Client: The target is a KTSC domain-containing protein from Alphaproteobacteria, possibly just one domain of it: MVWLDSEAIARAEYDGEDATLFIWFRGNERPYAYYAVPEEIFHALCEAESKGRFVQEHIIDRYQYAPP

The starting antibody Fv, numbered sequentially along each chain, is: VH: EVQLVESGGGLVQPDGSLRLSCAVSGYSDFSKLALNWIRQAPGKGLEWVASVTMASILYYNPSVKGRITISRDDSKNTFYLQMNSLRAEDTAVYYCARMYGIGRGLAMDVWGQGTLVTVSS VL: DIQLTQSPSSLSASVGDRVTITCRASQSISRHGFNFLNWYQQKPGKAPKLLIYAADDLESGVPSRFSGSGSGTDFTLTISSLQPEDFATYYCQQYKPLRLTFGQGTKVEIK

A model of the two together, with the target as the first chain:
Amino acid sequence: MVWLDSEAIARAEYDGEDATLFIWFRGNERPYAYYAVPEEIFHALCEAESKGRFVQEHIIDRYQYAPP
Amino acid sequence: EVQLVESGGGLVQPDGSLRLSCAVSGYSDFSKLALNWIRQAPGKGLEWVASVTMASILYYNPSVKGRITISRDDSKNTFYLQMNSLRAEDTAVYYCARMYGIGRGLAMDVWGQGTLVTVSS
Amino acid sequence: DIQLTQSPSSLSASVGDRVTITCRASQSISRHGFNFLNWYQQKPGKAPKLLIYAADDLESGVPSRFSGSGSGTDFTLTISSLQPEDFATYYCQQYKPLRLTFGQGTKVEIK
Repeated sequence: MVWLDSEAIARAEYDGEDATLFIWFRGNERPYAYYAVPEEIFHALCEAESKGRFVQEHIIDRYQYAPP
Repeated sequence: EVQLVESGGGLVQPDGSLRLSCAVSGYSDFSKLALNWIRQAPGKGLEWVASVTMASILYYNPSVKGRITISRDDSKNTFYLQMNSLRAEDTAVYYCARMYGIGRGLAMDVWGQGTLVTVSS
Repeated sequence: DIQLTQSPSSLSASVGDRVTITCRASQSISRHGFNFLNWYQQKPGKAPKLLIYAADDLESGVPSRFSGSGSGTDFTLTISSLQPEDFATYYCQQYKPLRLTFGQGTKVEIK
């Protein structure tokens, strides 16, 4: 579990064995689940200057997901 | 309506090879389709063999380690399962099934009819 | 890997009976309110058919006599009033890790 310093994204959690990326957007109590996400994508999210832009450009519409 | 049709099954000798195909029709964007190969030995249960994800990431059952390769050809709307060094325990009906986002989960909502692979002993 | 154990392995019941099938996972297949568990029906000579996804959500076109419940490690498929067309084998399936596993199956026979 990683708390992000981002206005759009409050929290992310990733488990390498599950390859599921959970993202809590600010204002939501429940996460989106993104399936089959490579671990390097999670690391890149954590290092991105704009986490919100990273999610928009590299995660949304790239992976199957479930809404809260 | 999405349809999956497997082909390429048949009788093969031990240590032989086969390539199975899963042809997809009735779908608007093959490049985003995720697929699982599932097999079922005669009279037995279902066993996962291999997956290709929406992002084209490949996963394999350890029981087939190094002998089976999944691939895709977007120009033909077809997935493949290359099977090498076949053994008697690989005898099964092989299904392809779409892994699809539905509600708050993923599920195999569309399956092919299956193709039989028989490895003679 | 996560092992799924179904109970019973087989059963015989009469039309109209309530049937309950359980699926137990060797470790939790729930996380953050998501249940990574599906149920399939398979009739002889046919491919499996999706019945229930996300543990308790009914697939389109599946009769309402089918229902699912559970979370964590313990899940249940229920047929509230067994019909002749429900003669089949039922499988649970998990996808929490990327390596999918199935239960061993439960064969339901109509008396």

Consultant: Every structure and outcome here is a computed prediction, not a laboratory measurement.

Client: What happens with light phenylalanine 34 to tryptophan and light phenylalanine 36 to methionine, both in CDR-L1?

Consultant: Predicted binding is much weaker. Light Phe34 lies against the target's Phe22, Pro31, Ala33, Ala66 and Pro67; the bulkier tryptophan gives up Pro31 and Ala33 and reaches Pro68. Light Met36 loses the packing on target Tyr35. Poorer fit at either position could be responsible.

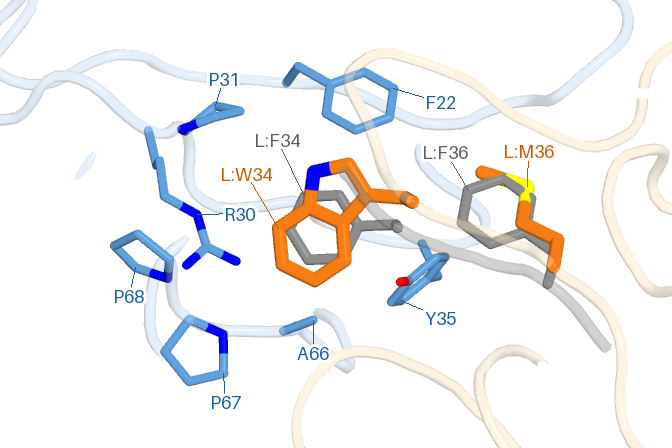
Light Trp34 and Met36 near target Phe22, Pro31 and Tyr35, with old side chains gray, new ones orange and target residues blue. Each close-up shows one of several predicted models, with close polar atoms joined by dashes; only those that persist from model to model count as bonds in the text.

Client: What about heavy methionine 99 to aspartate, in CDR-H3?

Consultant: This candidate has stronger predicted binding and becomes the baseline. Methionine bonds to target Gln64 only through its backbone, while aspartate adds a side-chain hydrogen bond. Heavy Gly101 and Gly105 also gain backbone hydrogen bonds with target Tyr65, so the mutation may help settle the whole loop.

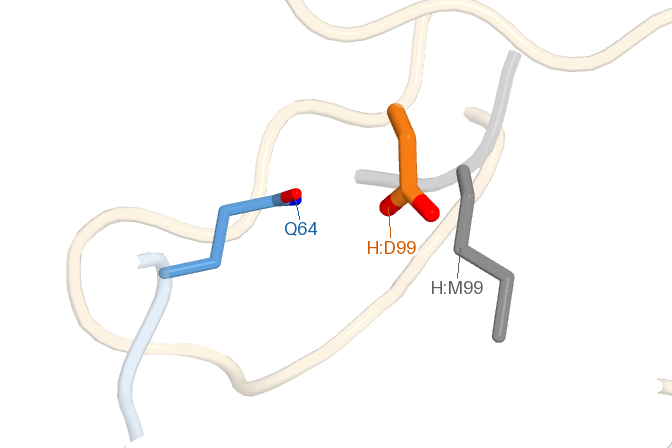
Heavy methionine 99 to aspartate, with target Gln64.

Client: And heavy leucine 106 to aspartate, in the same loop?

Consultant: Predicted binding becomes far weaker. Leucine rests against the target's Tyr35 and Gln64, whereas aspartate only grazes Tyr35, and heavy Asp99 loses its backbone bond to Gln64. This spot probably needs nonpolar bulk, which a short, charged side chain cannot supply.

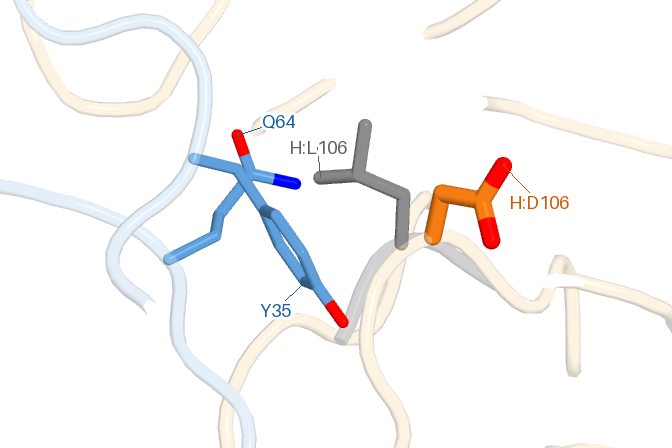
Heavy leucine 106 to aspartate, with target Tyr35 and Gln64.

Client: How about heavy tyrosine 59 to valine, in CDR-H2, with light glycine 33 to serine, in CDR-L1?

Consultant: Predicted binding is about the same, so the baseline stays. Valine drops the tyrosine's contact with target Ala36, while light Ser33 gains a backbone hydrogen bond to target Arg30. Either both effects are small or they cancel.

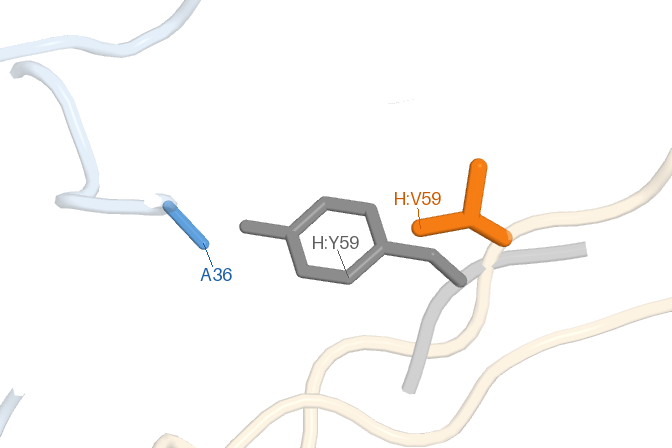
Heavy tyrosine 59 to valine, with target Ala36.

Client: Suppose we take heavy isoleucine 102 to tyrosine, in CDR-H3, and light phenylalanine 34 to histidine?

Consultant: The pair gives stronger predicted binding, and both mutations join the baseline. Heavy Tyr102 leans on target Tyr65, as isoleucine does. Light His34 keeps a flat ring against the target's Phe22, Ala33 and Ala66, and can donate a hydrogen bond, which the backbone of Pro31 accepts. Meanwhile, heavy Met54 gains a backbone bond to target Gln64 as heavy Asp99 loses its own. The histidine's new bond is a plausible cause, but neither mutation is tested alone.

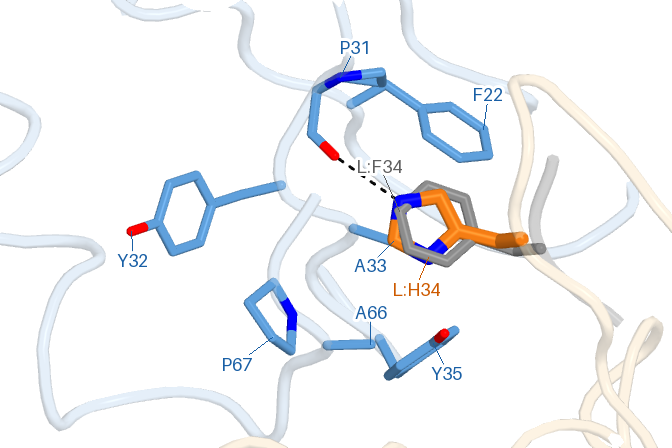
Light phenylalanine 34 to histidine, with target Phe22, Pro31, Ala33 and Ala66.

Client: What of heavy arginine 104 to serine, in CDR-H3, plus light glycine 33 to arginine?

Consultant: Weaker binding is predicted. Heavy Arg104 shares a backbone hydrogen bond with target Tyr65, which serine hardly reaches. Light Arg33 makes far more contact than glycine, including a salt bridge to target Glu29, but brings its positive charge close to target Arg30. The lost bond or the repulsion may outweigh those gains.

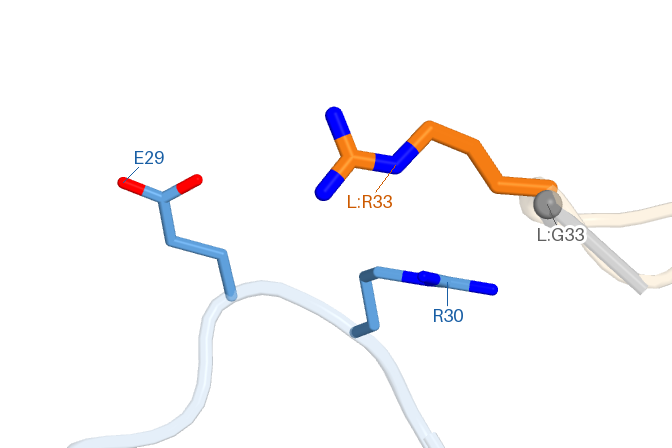
Light glycine 33 to arginine, with target Glu29 and Arg30.

Client: And light arginine 31 to lysine with light histidine 32 to tyrosine, both in CDR-L1?

Consultant: There is little change in predicted binding, and neither is kept. Lysine preserves the salt bridge to target Glu13 and adds one to Asp15. Tyrosine, like histidine, hydrogen-bonds to target Glu13 and covers Phe22, Trp24 and Pro31. A positive charge followed by a polar ring seems to serve in either form.

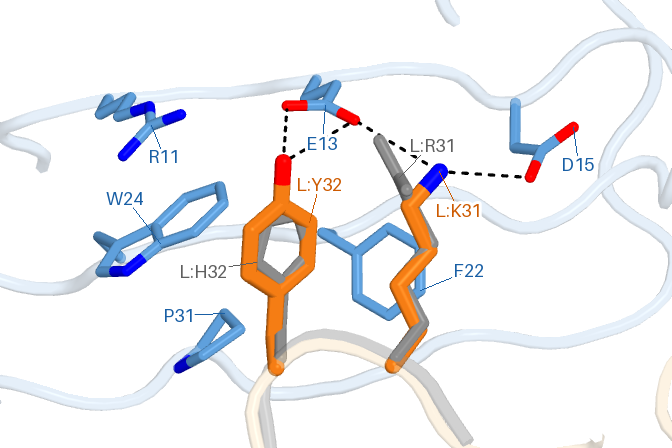
Light Lys31 and Tyr32, with target Glu13, Asp15, Phe22 and Trp24.

Client: How does light phenylalanine 36 to aspartate fare alongside light proline 97 to lysine, in CDR-L3?

Consultant: Predicted binding is stronger, making this the new baseline. Light Asp36 gives up the phenylalanine's contact with target Phe22, but stays against Tyr35 and now hydrogen-bonds to it. Where proline only brushes target Asp18, light Lys97 forms salt bridges with both Glu17 and Asp18. Light Arg31 also shifts from target Glu13 to Asp15 and Thr20. Both mutations find complementary partners, so the gain could come from either.

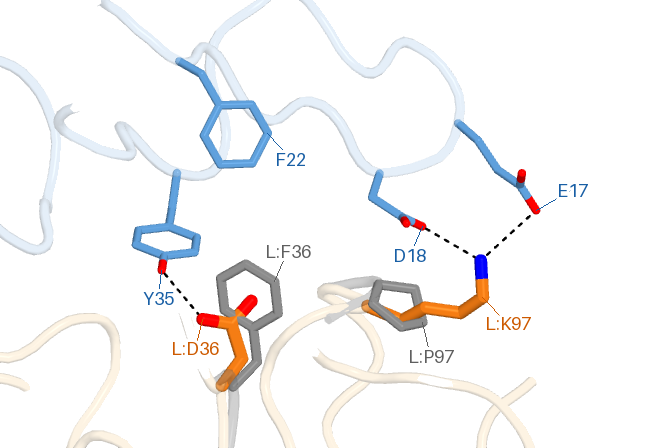
Light Asp36 and Lys97, with target Glu17, Asp18, Phe22 and Tyr35.

Client: What does heavy tyrosine 102 to glutamine do?

Consultant: It leaves predicted binding essentially level, and tyrosine stays. Glutamine loses the contact with target Asp61 but still lies against Tyr65, suggesting that an aromatic ring is optional here.

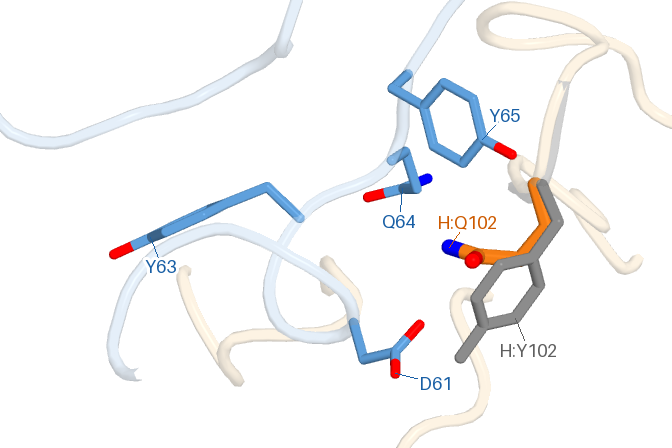
Heavy tyrosine 102 to glutamine, with target Asp61 and Tyr65.

Client: What about heavy glycine 103 to leucine, in CDR-H3, with light arginine 31 to tyrosine?

Consultant: This candidate comes out with weaker predicted binding. Leucine keeps the backbone bond to target Tyr65 and adds packing on Tyr65 and Pro67. Light Tyr31 trades the arginine's salt bridge to target Asp15 and hydrogen bond to Thr20 for a hydrogen bond to Glu13. Removing a positive charge beside acidic residues is a likely cost, though replacing the flexible glycine could also matter.

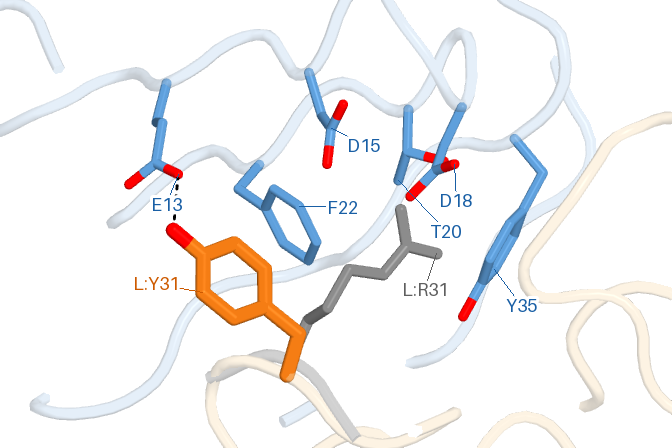
Light arginine 31 to tyrosine, with target Glu13, Asp15, Thr20 and Phe22.

Client: And heavy methionine 54 to threonine, in CDR-H2, with light leucine 98 to asparagine, in CDR-L3?

Consultant: Together they make predicted binding weaker. Methionine stretches along the target's Arg62, Tyr63 and Gln64; the shorter threonine bonds to the Arg62 backbone but loses Tyr63 and the backbone bond to Gln64. Light Asn98 stays on target Ala36 and adds hydrogen bonds to the backbone of Asp18 and Ala36, while light Lys97 loses its bridge to Asp18. The new polar contacts apparently do not repay the losses.

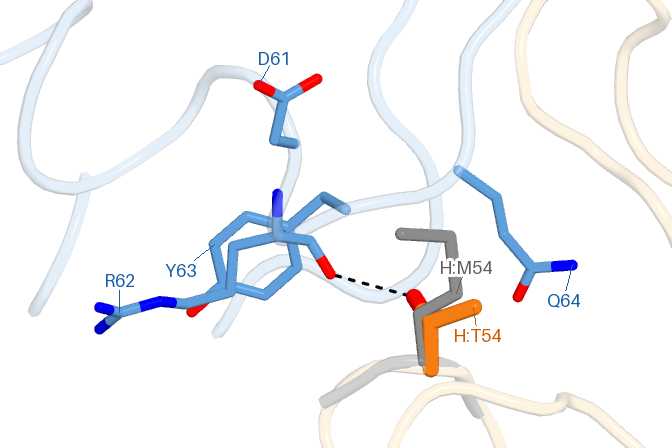
Heavy methionine 54 to threonine, with target Arg62, Tyr63 and Gln64.

Client: What about heavy threonine 53 to serine, also in CDR-H2?

Consultant: Predicted binding hardly moves, so the baseline stands. Both residues only skim the target's Ala36 and Gln64, and the missing methyl group probably contributes little.

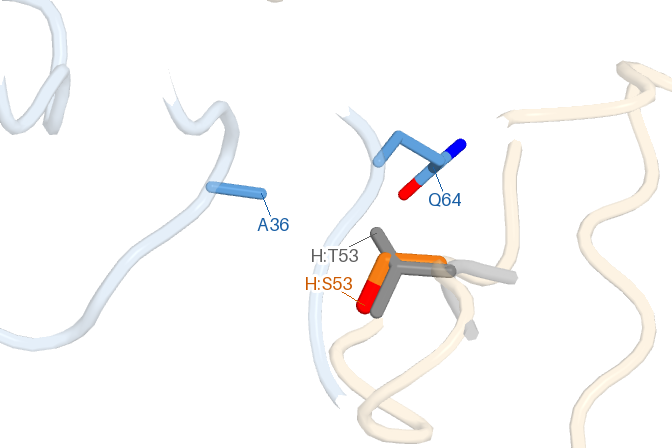
Heavy threonine 53 to serine, with target Ala36 and Gln64.

Client: Consider heavy glycine 103 to aspartate with light aspartate 36 to leucine.

Consultant: The prediction is much weaker binding. Heavy Asp103 touches target Tyr65 but loses the glycine's backbone bond to it, although heavy Tyr102 picks one up. Light Leu36 still meets target Tyr35 but cannot hydrogen-bond with its side chain, and light Arg31 lets go of target Thr20. Either mutation could be costly.

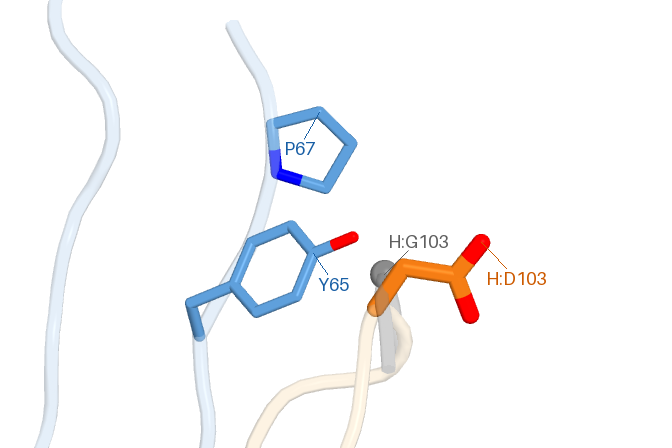
Heavy glycine 103 to aspartate, with target Tyr65 and Pro67.

Client: And heavy tyrosine 59 to asparagine with light aspartate 36 to leucine?

Consultant: Here too, predicted binding is far weaker. Asparagine loses the contact with target Ala36, and leucine again forfeits the hydrogen bond to Tyr35, with light Arg31 leaving Thr20. The earlier candidate with heavy Val59 tolerates losing Ala36, so suspicion falls on light Leu36, though it is never tested alone.

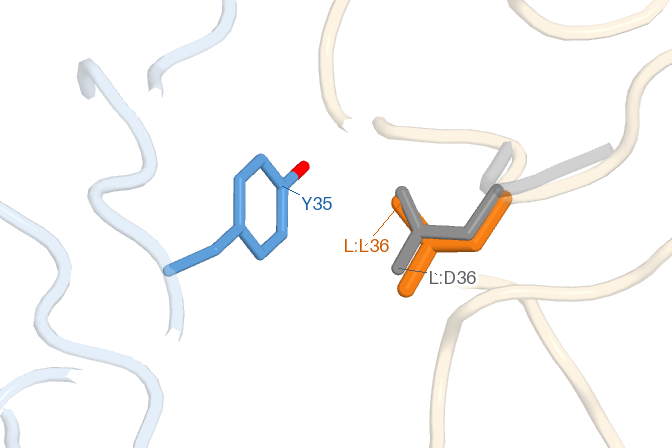
Light aspartate 36 to leucine, with target Tyr35.

Client: How about heavy isoleucine 57 to tyrosine, in CDR-H2, with heavy aspartate 99 to leucine?

Consultant: Binding is predicted to be weaker. Tyrosine keeps the isoleucine's contact with target Pro38 and adds Tyr63. Leucine packs against target Gln64 and bonds to it through the backbone, but lacks the aspartate's side-chain bond. Heavy Met54 and Gly101 also lose backbone bonds to the target's Gln64 and Tyr65, respectively. That fits the idea that heavy Asp99 organizes this region, without clearing the tyrosine.

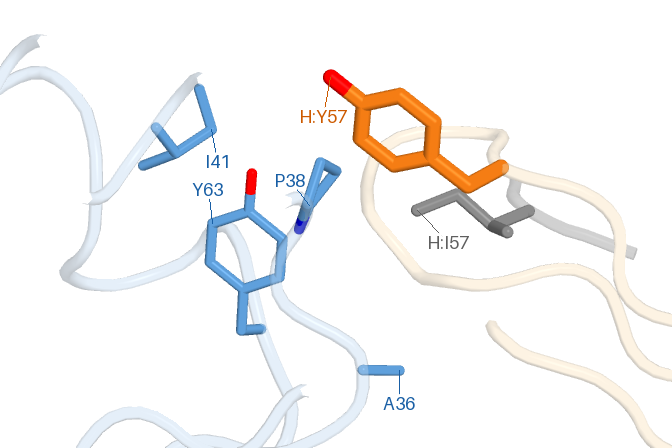
Heavy isoleucine 57 to tyrosine, with target Pro38 and Tyr63.

Client: What happens with light aspartate 36 to isoleucine and light lysine 97 to arginine?

Consultant: They yield weaker predicted binding. Isoleucine touches target Tyr35 without the hydrogen bond, and light Arg31 again leaves target Thr20. Arginine keeps the lysine's salt bridge to target Glu17 but not the one to Asp18. Each mutation removes a polar link, so both may contribute.

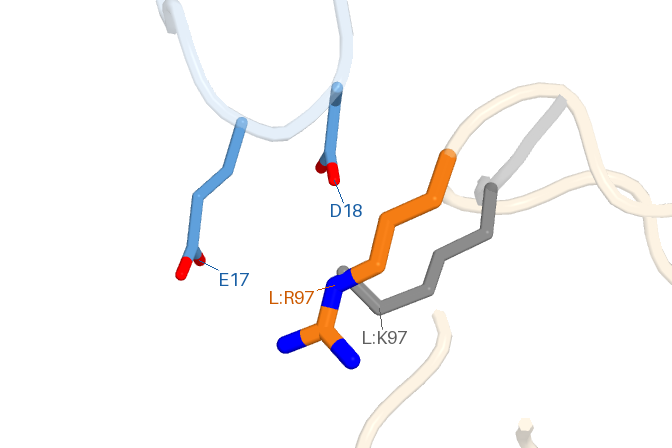
Light lysine 97 to arginine, with target Glu17 and Asp18.

Client: Which design is best overall?

Consultant: The one carrying heavy Asp99 and Tyr102 with light His34, Asp36 and Lys97. Its predicted binding is much stronger than the starting design's, and its interface is modelled with confidence.

Its sequence is: VH: EVQLVESGGGLVQPDGSLRLSCAVSGYSDFSKLALNWIRQAPGKGLEWVASVTMASILYYNPSVKGRITISRDDSKNTFYLQMNSLRAEDTAVYYCARDYGYGRGLAMDVWGQGTLVTVSS VL: DIQLTQSPSSLSASVGDRVTITCRASQSISRHGHNDLNWYQQKPGKAPKLLIYAADDLESGVPSRFSGSGSGTDFTLTISSLQPEDFATYYCQQYKKLRLTFGQGTKVEIK

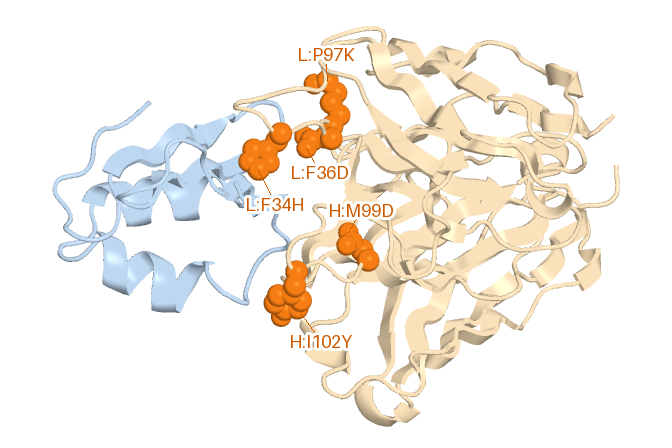
The whole final complex, with the target pale blue, the binder pale orange and side chains that differ from the start as orange spheres.

Client: So what does this target want from a binder?

Consultant: On the heavy chain, the predictions favor a CDR-H3 whose backbone hydrogen-bonds with target Tyr65, along with Asp99 bonding to target Gln64 and nonpolar Leu106 against Tyr35 and Gln64. These two positions have the clearest evidence, from single mutations. The long side chain of heavy Met54 also seems worth keeping, while heavy positions 53 and 102 allow some variation.

On the light chain, they favor polar rings at 32 and 34 over the target's Phe22 and Pro31, aspartate at 36 to bond with target Tyr35, and positive charges at 31 and 97 facing the acidic stretch from target Glu13 to Asp18.

Avoid aspartate at heavy 106. With less certainty, since these mutations come in pairs, avoid replacing heavy Gly103, or putting tryptophan at light 34, an aliphatic side chain at light 36 or a positive charge beside target Arg30.